Client: The target is an ABC transporter ATPase from Bacteroidota, possibly a single domain of it.

Target sequence: MQAYTWIYSLNTPLDEANAQALQADFDQFTSQWKSHGTPVDGLIRLAHGRFVIIQADPAVPRPSGCSIDSLKRAVAQILQHHGLESLDAAYIGYRDAQGHIQFVHFKQLPQLIAKGEIGPDTLVFDHSLDQSDDLSKWEVPLRQSWMSRYLSVKQ

Starting minibinder: MREEILKHVESFEDHPDAKRKMIKILKRDDLSDDEVFDEILEVMVKSNFSNDDINRMQRVARHV

Computed backbone of the complex, before any changes:
Amino acid sequence: MQAYTWIYSLNTPLDEANAQALQADFDQFTSQWKSHGTPVDGLIRLAHGRFVIIQADPAVPRPSGCSIDSLKRAVAQILQHHGLESLDAAYIGYRDAQGHIQFVHFKQLPQLIAKGEIGPDTLVFDHSLDQSDDLSKWEVPLRQSWMSRYLSVKQ
Amino acid sequence: MREEILKHVESFEDHPDAKRKMIKILKRDDLSDDEVFDEILEVMVKSNFSNDDINRMQRVARHV
């Protein structure tokens, strides 16, 4: 599959009930596409109570109003109805020592690395995936991500 | 790395003021490539580039 992946970070973590309600609204939106023959499996998914993943092949024909841009607009509107916003791409996600997902501005990475709070084996969420990557390259050790450059930054 | 960054900068259709800033940053001999990359990302964020464009620029760093 030659799917493109767009991943948005949520400004707050969701508990199970709120995640289910949000996913149900995503599914209700995409169900309208199903009646027009557009494949909808896995188009919009929540992950870890903290991310929204849009995954779609731009080469697949879609009816008017079913474009990838309309999907992105619908995600933003549905998030707003739930009192949620996406973080901008300057904020990166990582798992702390307890396995909890934290977000920091990318400019803070050298300080966190110097303190030893983040290191080469820290799991990070790399949103710079290309179209040939599947989600197996999304949550990776920092040394395998675009953020690996910060391991060699002088302080 | 600067050559790859410049290719992306030249491809942006909007944000003419941000493009000028980024080209100036790319010409600075007093900055390391890492410093240039960080400044380019910050200009893109402050200039309200889409997350898609910012993520594509981040991909340049994955070549290491």

Every structure and every effect on binding discussed here is a computed prediction, not a measurement.

What happens with F37L in the binder's third helix and Q58A in its fourth?

Consultant: This variant is less likely to bind, by the model. F37 lies against the target's W146 and R149, whereas leucine reaches only R149. A58 still touches W146 but lacks glutamine's hydrogen bond to the backbone of target A89. Either loss could be responsible, and the starting design remains the incumbent, the best so far.

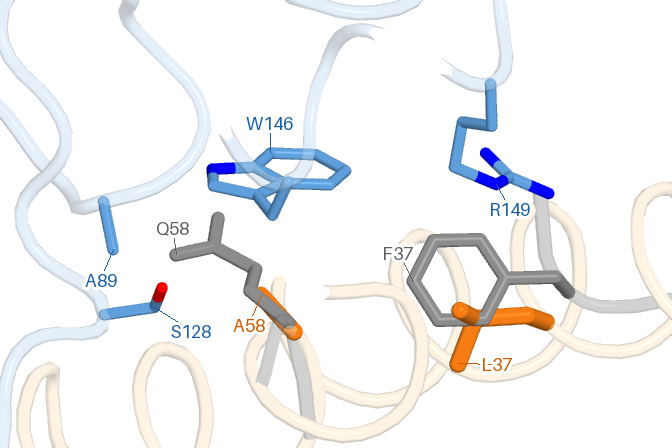
F37L and Q58A near target A89, W146 and R149, with old side chains gray, new ones orange and target residues blue. In every panel, a dashed line is a polar contact in that particular model; a bond that most other predictions lack is treated as absent in the text.

Client: How about D38I and E39W, both in the third helix?

Consultant: The pair is predicted to boost binding, and both substitutions enter the incumbent. D38 touches the target's F106, forms a salt bridge with R149 and hydrogen-bonds to Y150. Isoleucine trades these for nonpolar contact with Y150 and V153. W39 gives up a salt bridge to target K107 and finds no stable partner. Nearby, binder E42 and V45 gain contact with F106, though E42 loses its own bridge to K107. Better hydrophobic packing may outweigh the lost charge pairs, but neither substitution can be credited alone.

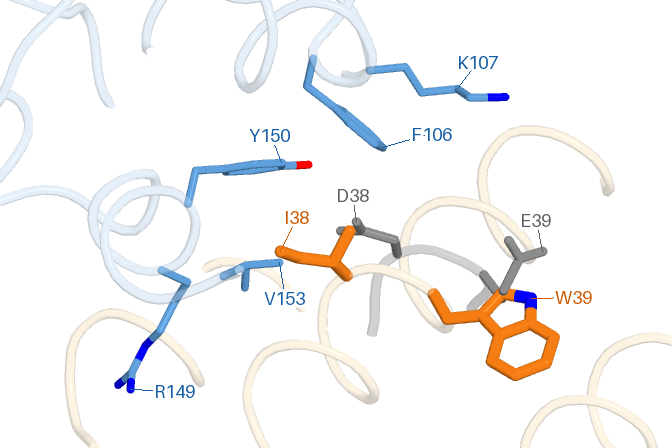
D38I and E39W with target F106, K107, R149, Y150 and V153.

Client: And E42A in the third helix with D52V in the fourth?

Consultant: Together they are predicted to diminish binding, so neither is kept. A42 still meets the target's F106 but falls short of K107, and V52 cannot replace aspartate's salt bridge to target K72. Binder R59 gains bridges to target D130 and D133, apparently without making up for the acids removed beside those lysines.

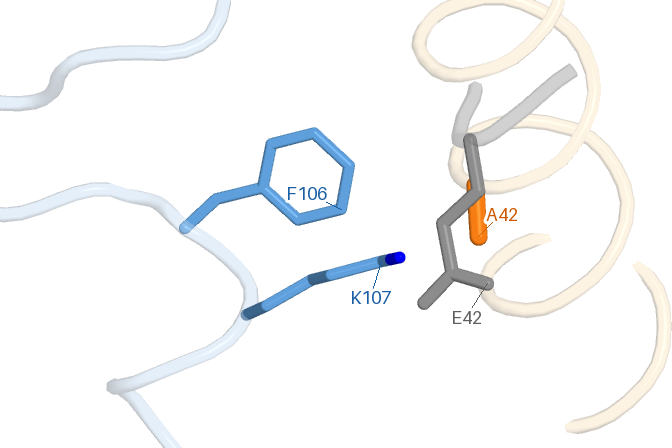
E42A beside target F106 and K107.

Client: What do L41I in the third helix and N55Q in the fourth do?

Consultant: By the model, they make the design less likely to bind, and the incumbent stands. L41 spans the target's F106 and W146, while isoleucine, branching closer to the backbone, touches only F106. N55 rests against target H127, but the longer glutamine merely grazes it and the surrounding residues. Both changes suggest that shape matters even when chemistry is conserved.

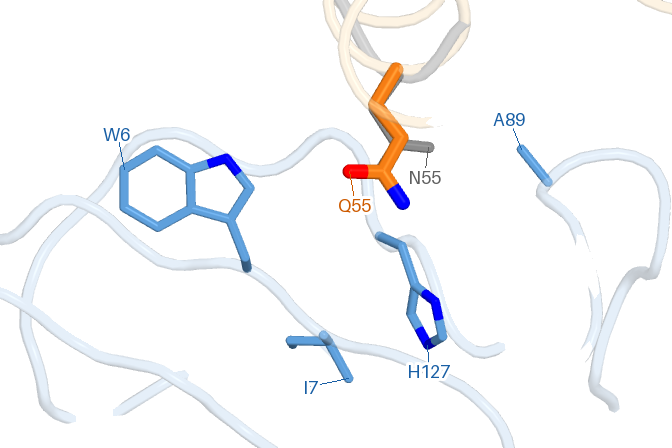
N55Q among target W6, I7, A89 and H127.

Client: What about V45D, further along the third helix?

Consultant: Predicted binding is about the same, and the incumbent keeps valine. V45 contacts the target's A90 and F106. Aspartate stays against F106 and exchanges A90 for a hydrogen bond to H105, while binder E42 loses touch with F106 and K107. The new polar bond may roughly offset the lost packing.

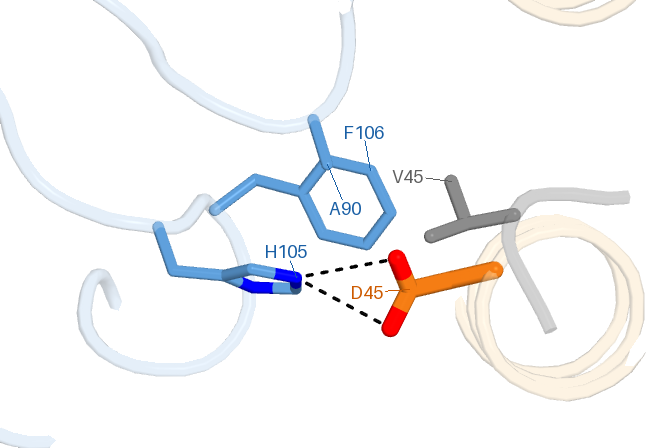
V45D with target A90, H105 and F106.

Client: And M1I, at the binder's N-terminus?

Consultant: The model rates this variant less likely to bind, so methionine stays. Either residue only brushes the target's R149. Elsewhere, binder R59 gains a salt bridge to target D130 and binder R62 leaves target S128, but these shifts offer no clear explanation.

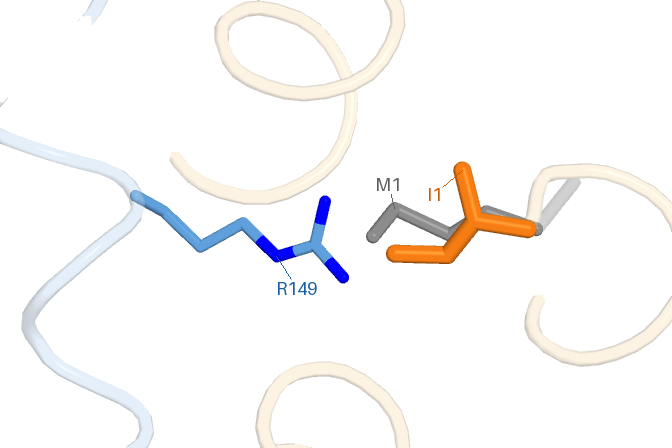
M1I near target R149.

Client: How does Q58L fare alongside R62Y, just past the fourth helix?

Consultant: That combination is predicted to diminish binding sharply and is dropped. In the incumbent, Q58 touches the target's W146, while R62 lies against D126 and S128 and forms a salt bridge with D126. The variant cannot be placed reliably on the target, so its contacts are unknown. Removing the positive charge opposite D126 is one plausible cause.

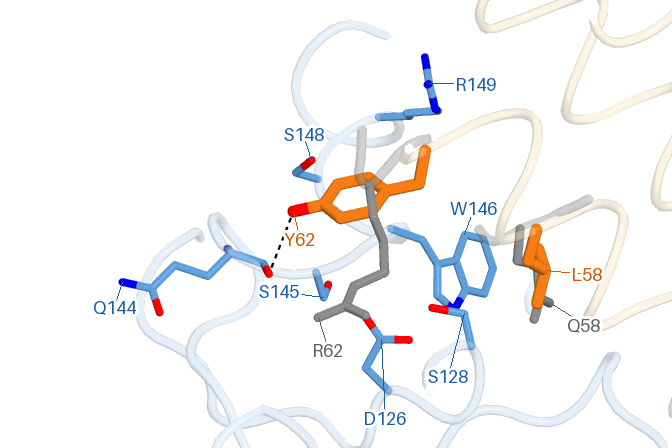
Q58L and R62Y with target D126, S128, W146 and R149.

Client: What if the only substitution is R62F?

Consultant: The design is far less likely to bind, by the model, and arginine stays. Phenylalanine abandons the target's D126 and S128 for Q144, S145 and W146, and neighboring binder A61 stops packing against W146 and R149. An aromatic ring seems a poor replacement for the charge pair, which could also account for the tyrosine result.

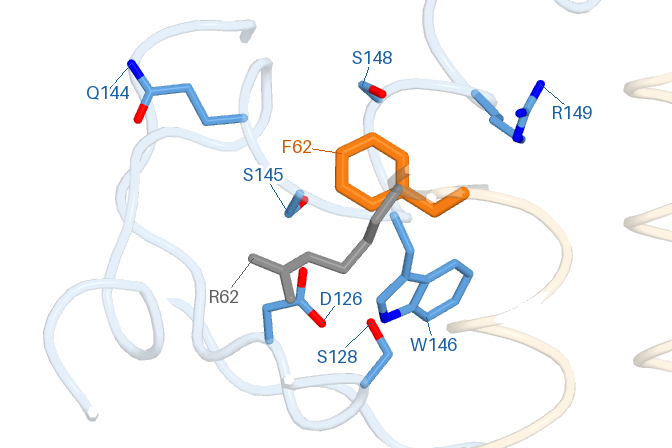
R62F with target D126, S128, Q144, S145 and W146.

Client: What comes of I38L with N55D?

Consultant: A large drop in binding is predicted, leaving the incumbent in place. I38 normally meets the target's Y150 and V153, and N55 meets H127, but this variant has no dependable binding pose. Leucine may fit differently, or aspartate may be unwelcome near the target's acidic loop, which carries D126 and D130. Their effects cannot be separated.

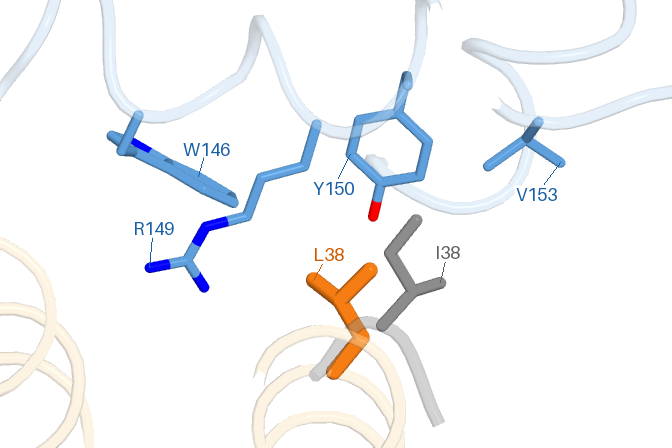
I38L beside target W146, R149, Y150 and V153.

Client: And A61G, at the end of the fourth helix?

Consultant: It is predicted to boost binding greatly and joins the incumbent. Alanine touches the target's W146 and R149, and its backbone hydrogen-bonds to R149. Glycine keeps only that bond. Binder R59 gains salt bridges to target D130 and D133, although these also appear with E42A and D52V, so they are unlikely to be the whole explanation. Binder K46 moves near the like-charged target K107. Perhaps losing the methyl group, or gaining flexibility, lets the helix end settle better.

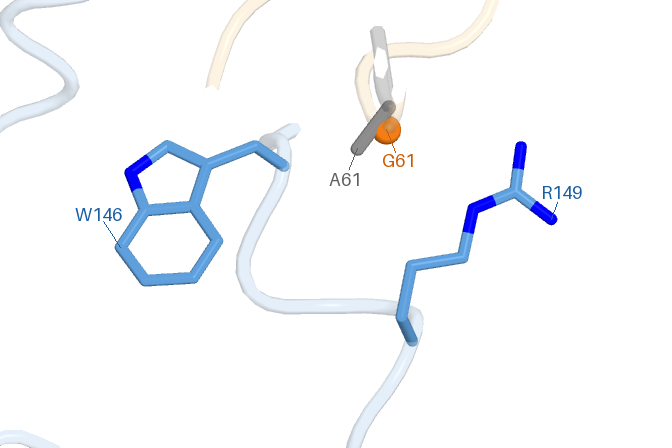
A61G next to target W146 and R149.

Client: What does N55L do on that background?

Consultant: It leaves the design less likely to bind, by the model, and is not adopted. Leucine retains the contact with target H127 and adds A89, yet binder E42 loses target F106 and binder R59 loses its bridge to target D130. A bulkier residue may nudge the binder out of position. Every replacement of N55 so far occurs in a poorer variant, though only this one is isolated.

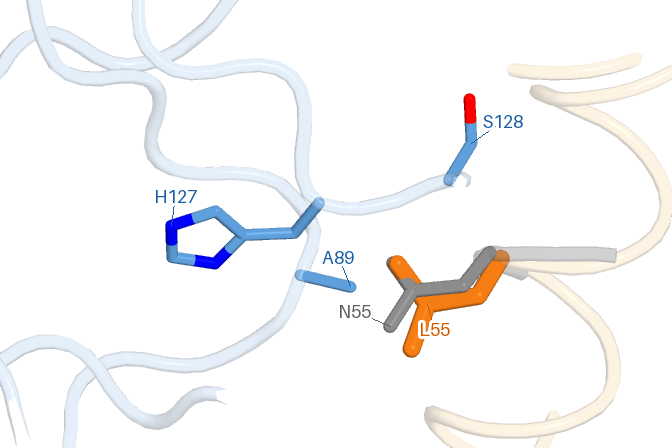
N55L with target A89, H127 and S128.

Client: How about K46P in the third helix, plus R62K?

Consultant: These are predicted to diminish binding, so the incumbent is unchanged. Proline removes the like-charge encounter with target K107, but it also tends to disrupt helices. K62 preserves the salt bridge to target D126 and the contact with W146, while losing arginine's contact and backbone hydrogen bond with target K137. Either helix strain or that lost bond could contribute.

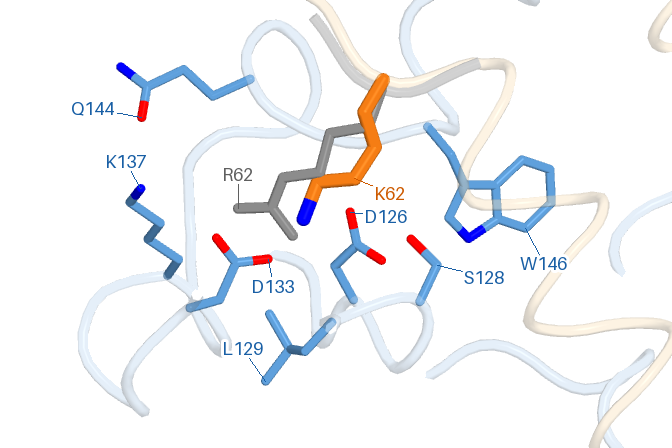
R62K with target D126, K137 and W146.

Client: And K19Q in the second helix with I54F in the fourth?

Consultant: By the model, this variant is much less likely to bind, and it is set aside. Position 19 has no persistent target contact with either residue. I54 touches the target's A89, and phenylalanine extends to A90 and F106. Meanwhile, binder V45, N51 and N55 lose contact with target A90, D88 and H127, respectively, suggesting that the ring crowds its neighbors.

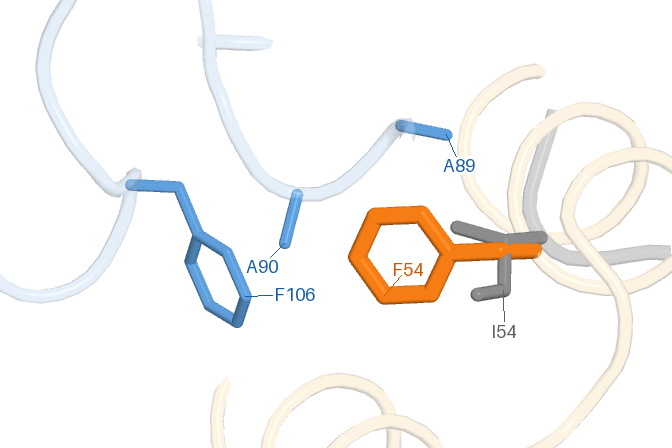
I54F with target A89, A90 and F106.

Client: What about I54F by itself?

Consultant: It is also predicted to diminish binding, though less severely, so isoleucine stays. The ring again reaches the target's A89, A90 and F106, and binder N55 again loses H127. Extra bulk here seems costly in itself. The comparison suggests that K19Q deepens the loss, for reasons the contacts do not reveal.

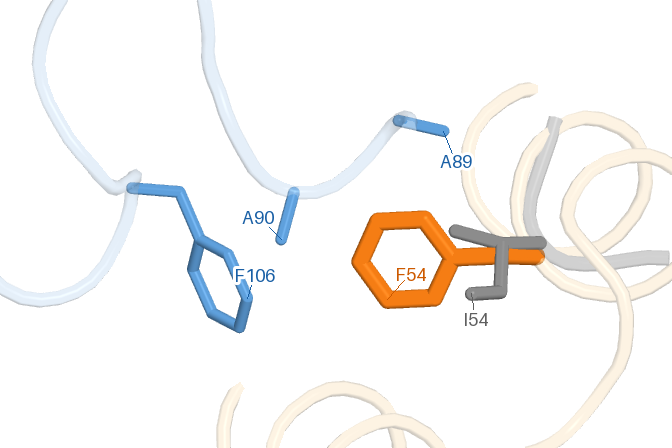
I54F as a single substitution beside target A89, A90 and F106.

Client: What is the effect of D34Y, early in the third helix?

Consultant: The variant is far less likely to bind, by the model, and is discarded. D34 lies against the target's R149, forms a salt bridge with it and hydrogen-bonds to S152. With tyrosine, no trustworthy pose emerges. A small acid probably suits this spot because it satisfies both the charge and the hydroxyl, whereas tyrosine is neutral and much larger.

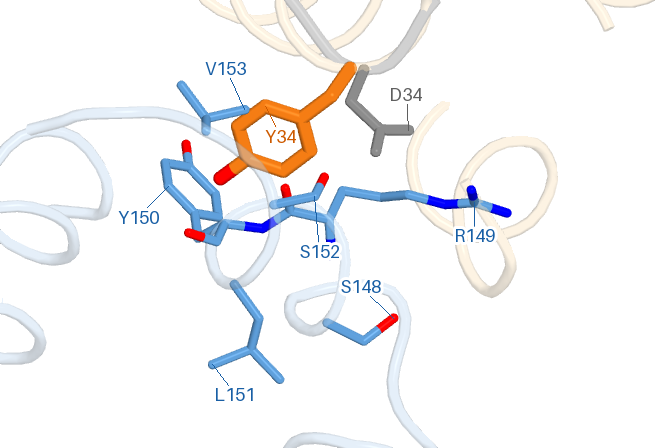
D34Y, overlaid on the earlier design's pose, with target R149, Y150, S152 and V153.

Client: And I40T, in the same helix?

Consultant: Diminished binding is the prediction, so I40 remains. Neither residue has a lasting contact with the target, leaving the result unexplained by the interface. A smaller, more polar side chain might weaken the binder's own packing.

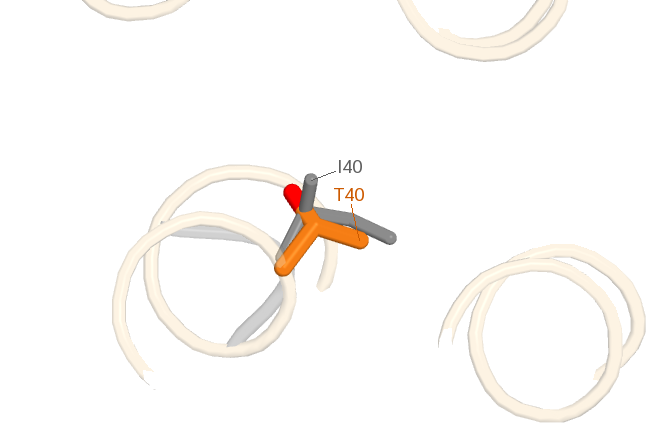
I40T, with no target residue close enough to be drawn.

Client: What about D17K in the second helix and V64N at the C-terminus?

Consultant: The design is about as likely to bind as before, by the model, and the incumbent is retained. Neither position engages the target consistently before or after, which may be why a charge reversal and a polar terminal residue are tolerated together.

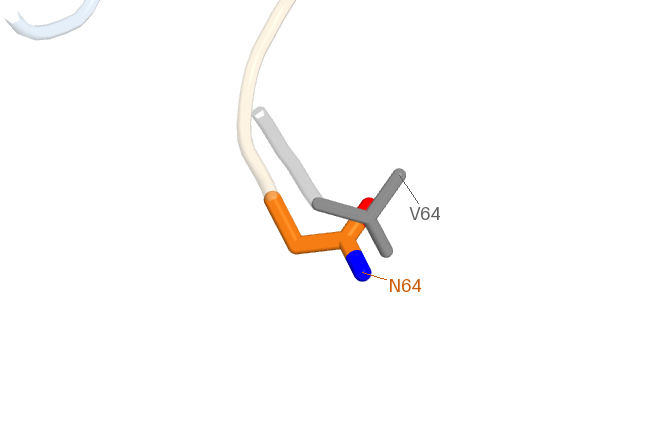
V64N, with no target residue near enough to be shown.

Client: How does D52F turn out?

Consultant: It is predicted to diminish binding and is not carried forward. Aspartate's salt bridge to target K72 gives way to a glancing contact, and binder E42 loses target F106. Valine also forfeits this bridge in a poorer variant, consistent with a preference for negative charge here.

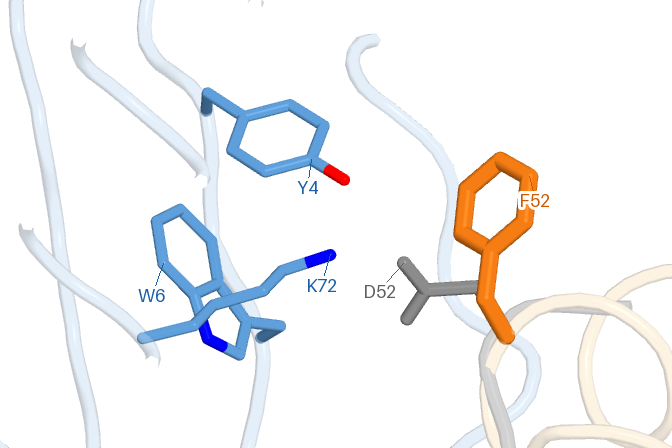
D52F with target Y4, W6 and K72.

Client: Which design comes out best overall?

Consultant: The incumbent carrying D38I, E39W and A61G, which the model finds far more likely to bind than the start, with a confidently predicted interface.

Its sequence is: MREEILKHVESFEDHPDAKRKMIKILKRDDLSDDEVFIWILEVMVKSNFSNDDINRMQRVGRHV

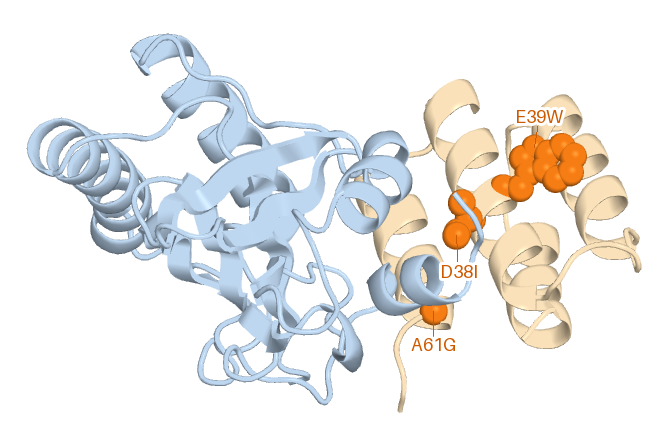
The final complex, with the target pale blue, the binder pale orange and side chains that differ from the start as orange spheres.

Client: So what does this target want from a binder?

Consultant: The predictions favor a nonpolar face on the third helix, with F37, I38 and L41 covering the target's F106, W146, R149, Y150 and V153, although the evidence for each comes from paired substitutions. Position 45 accepts either valine or aspartate.

Around that face, they favor matched charges: binder D34 opposite target R149, D52 opposite K72, and R62 opposite D126, with R59 reaching D130 and D133. Along the fourth helix, they favor modestly sized I54 and N55 against target A89 and H127, and glycine at 61, while Q58 supplies a hydrogen bond to the A89 backbone.

They argue against aromatic replacements at binder positions 34, 52, 54 and 62, and against leucine at 55. They also caution against altering M1 or I40 casually, since even residues with little or no target contact can affect predicted binding.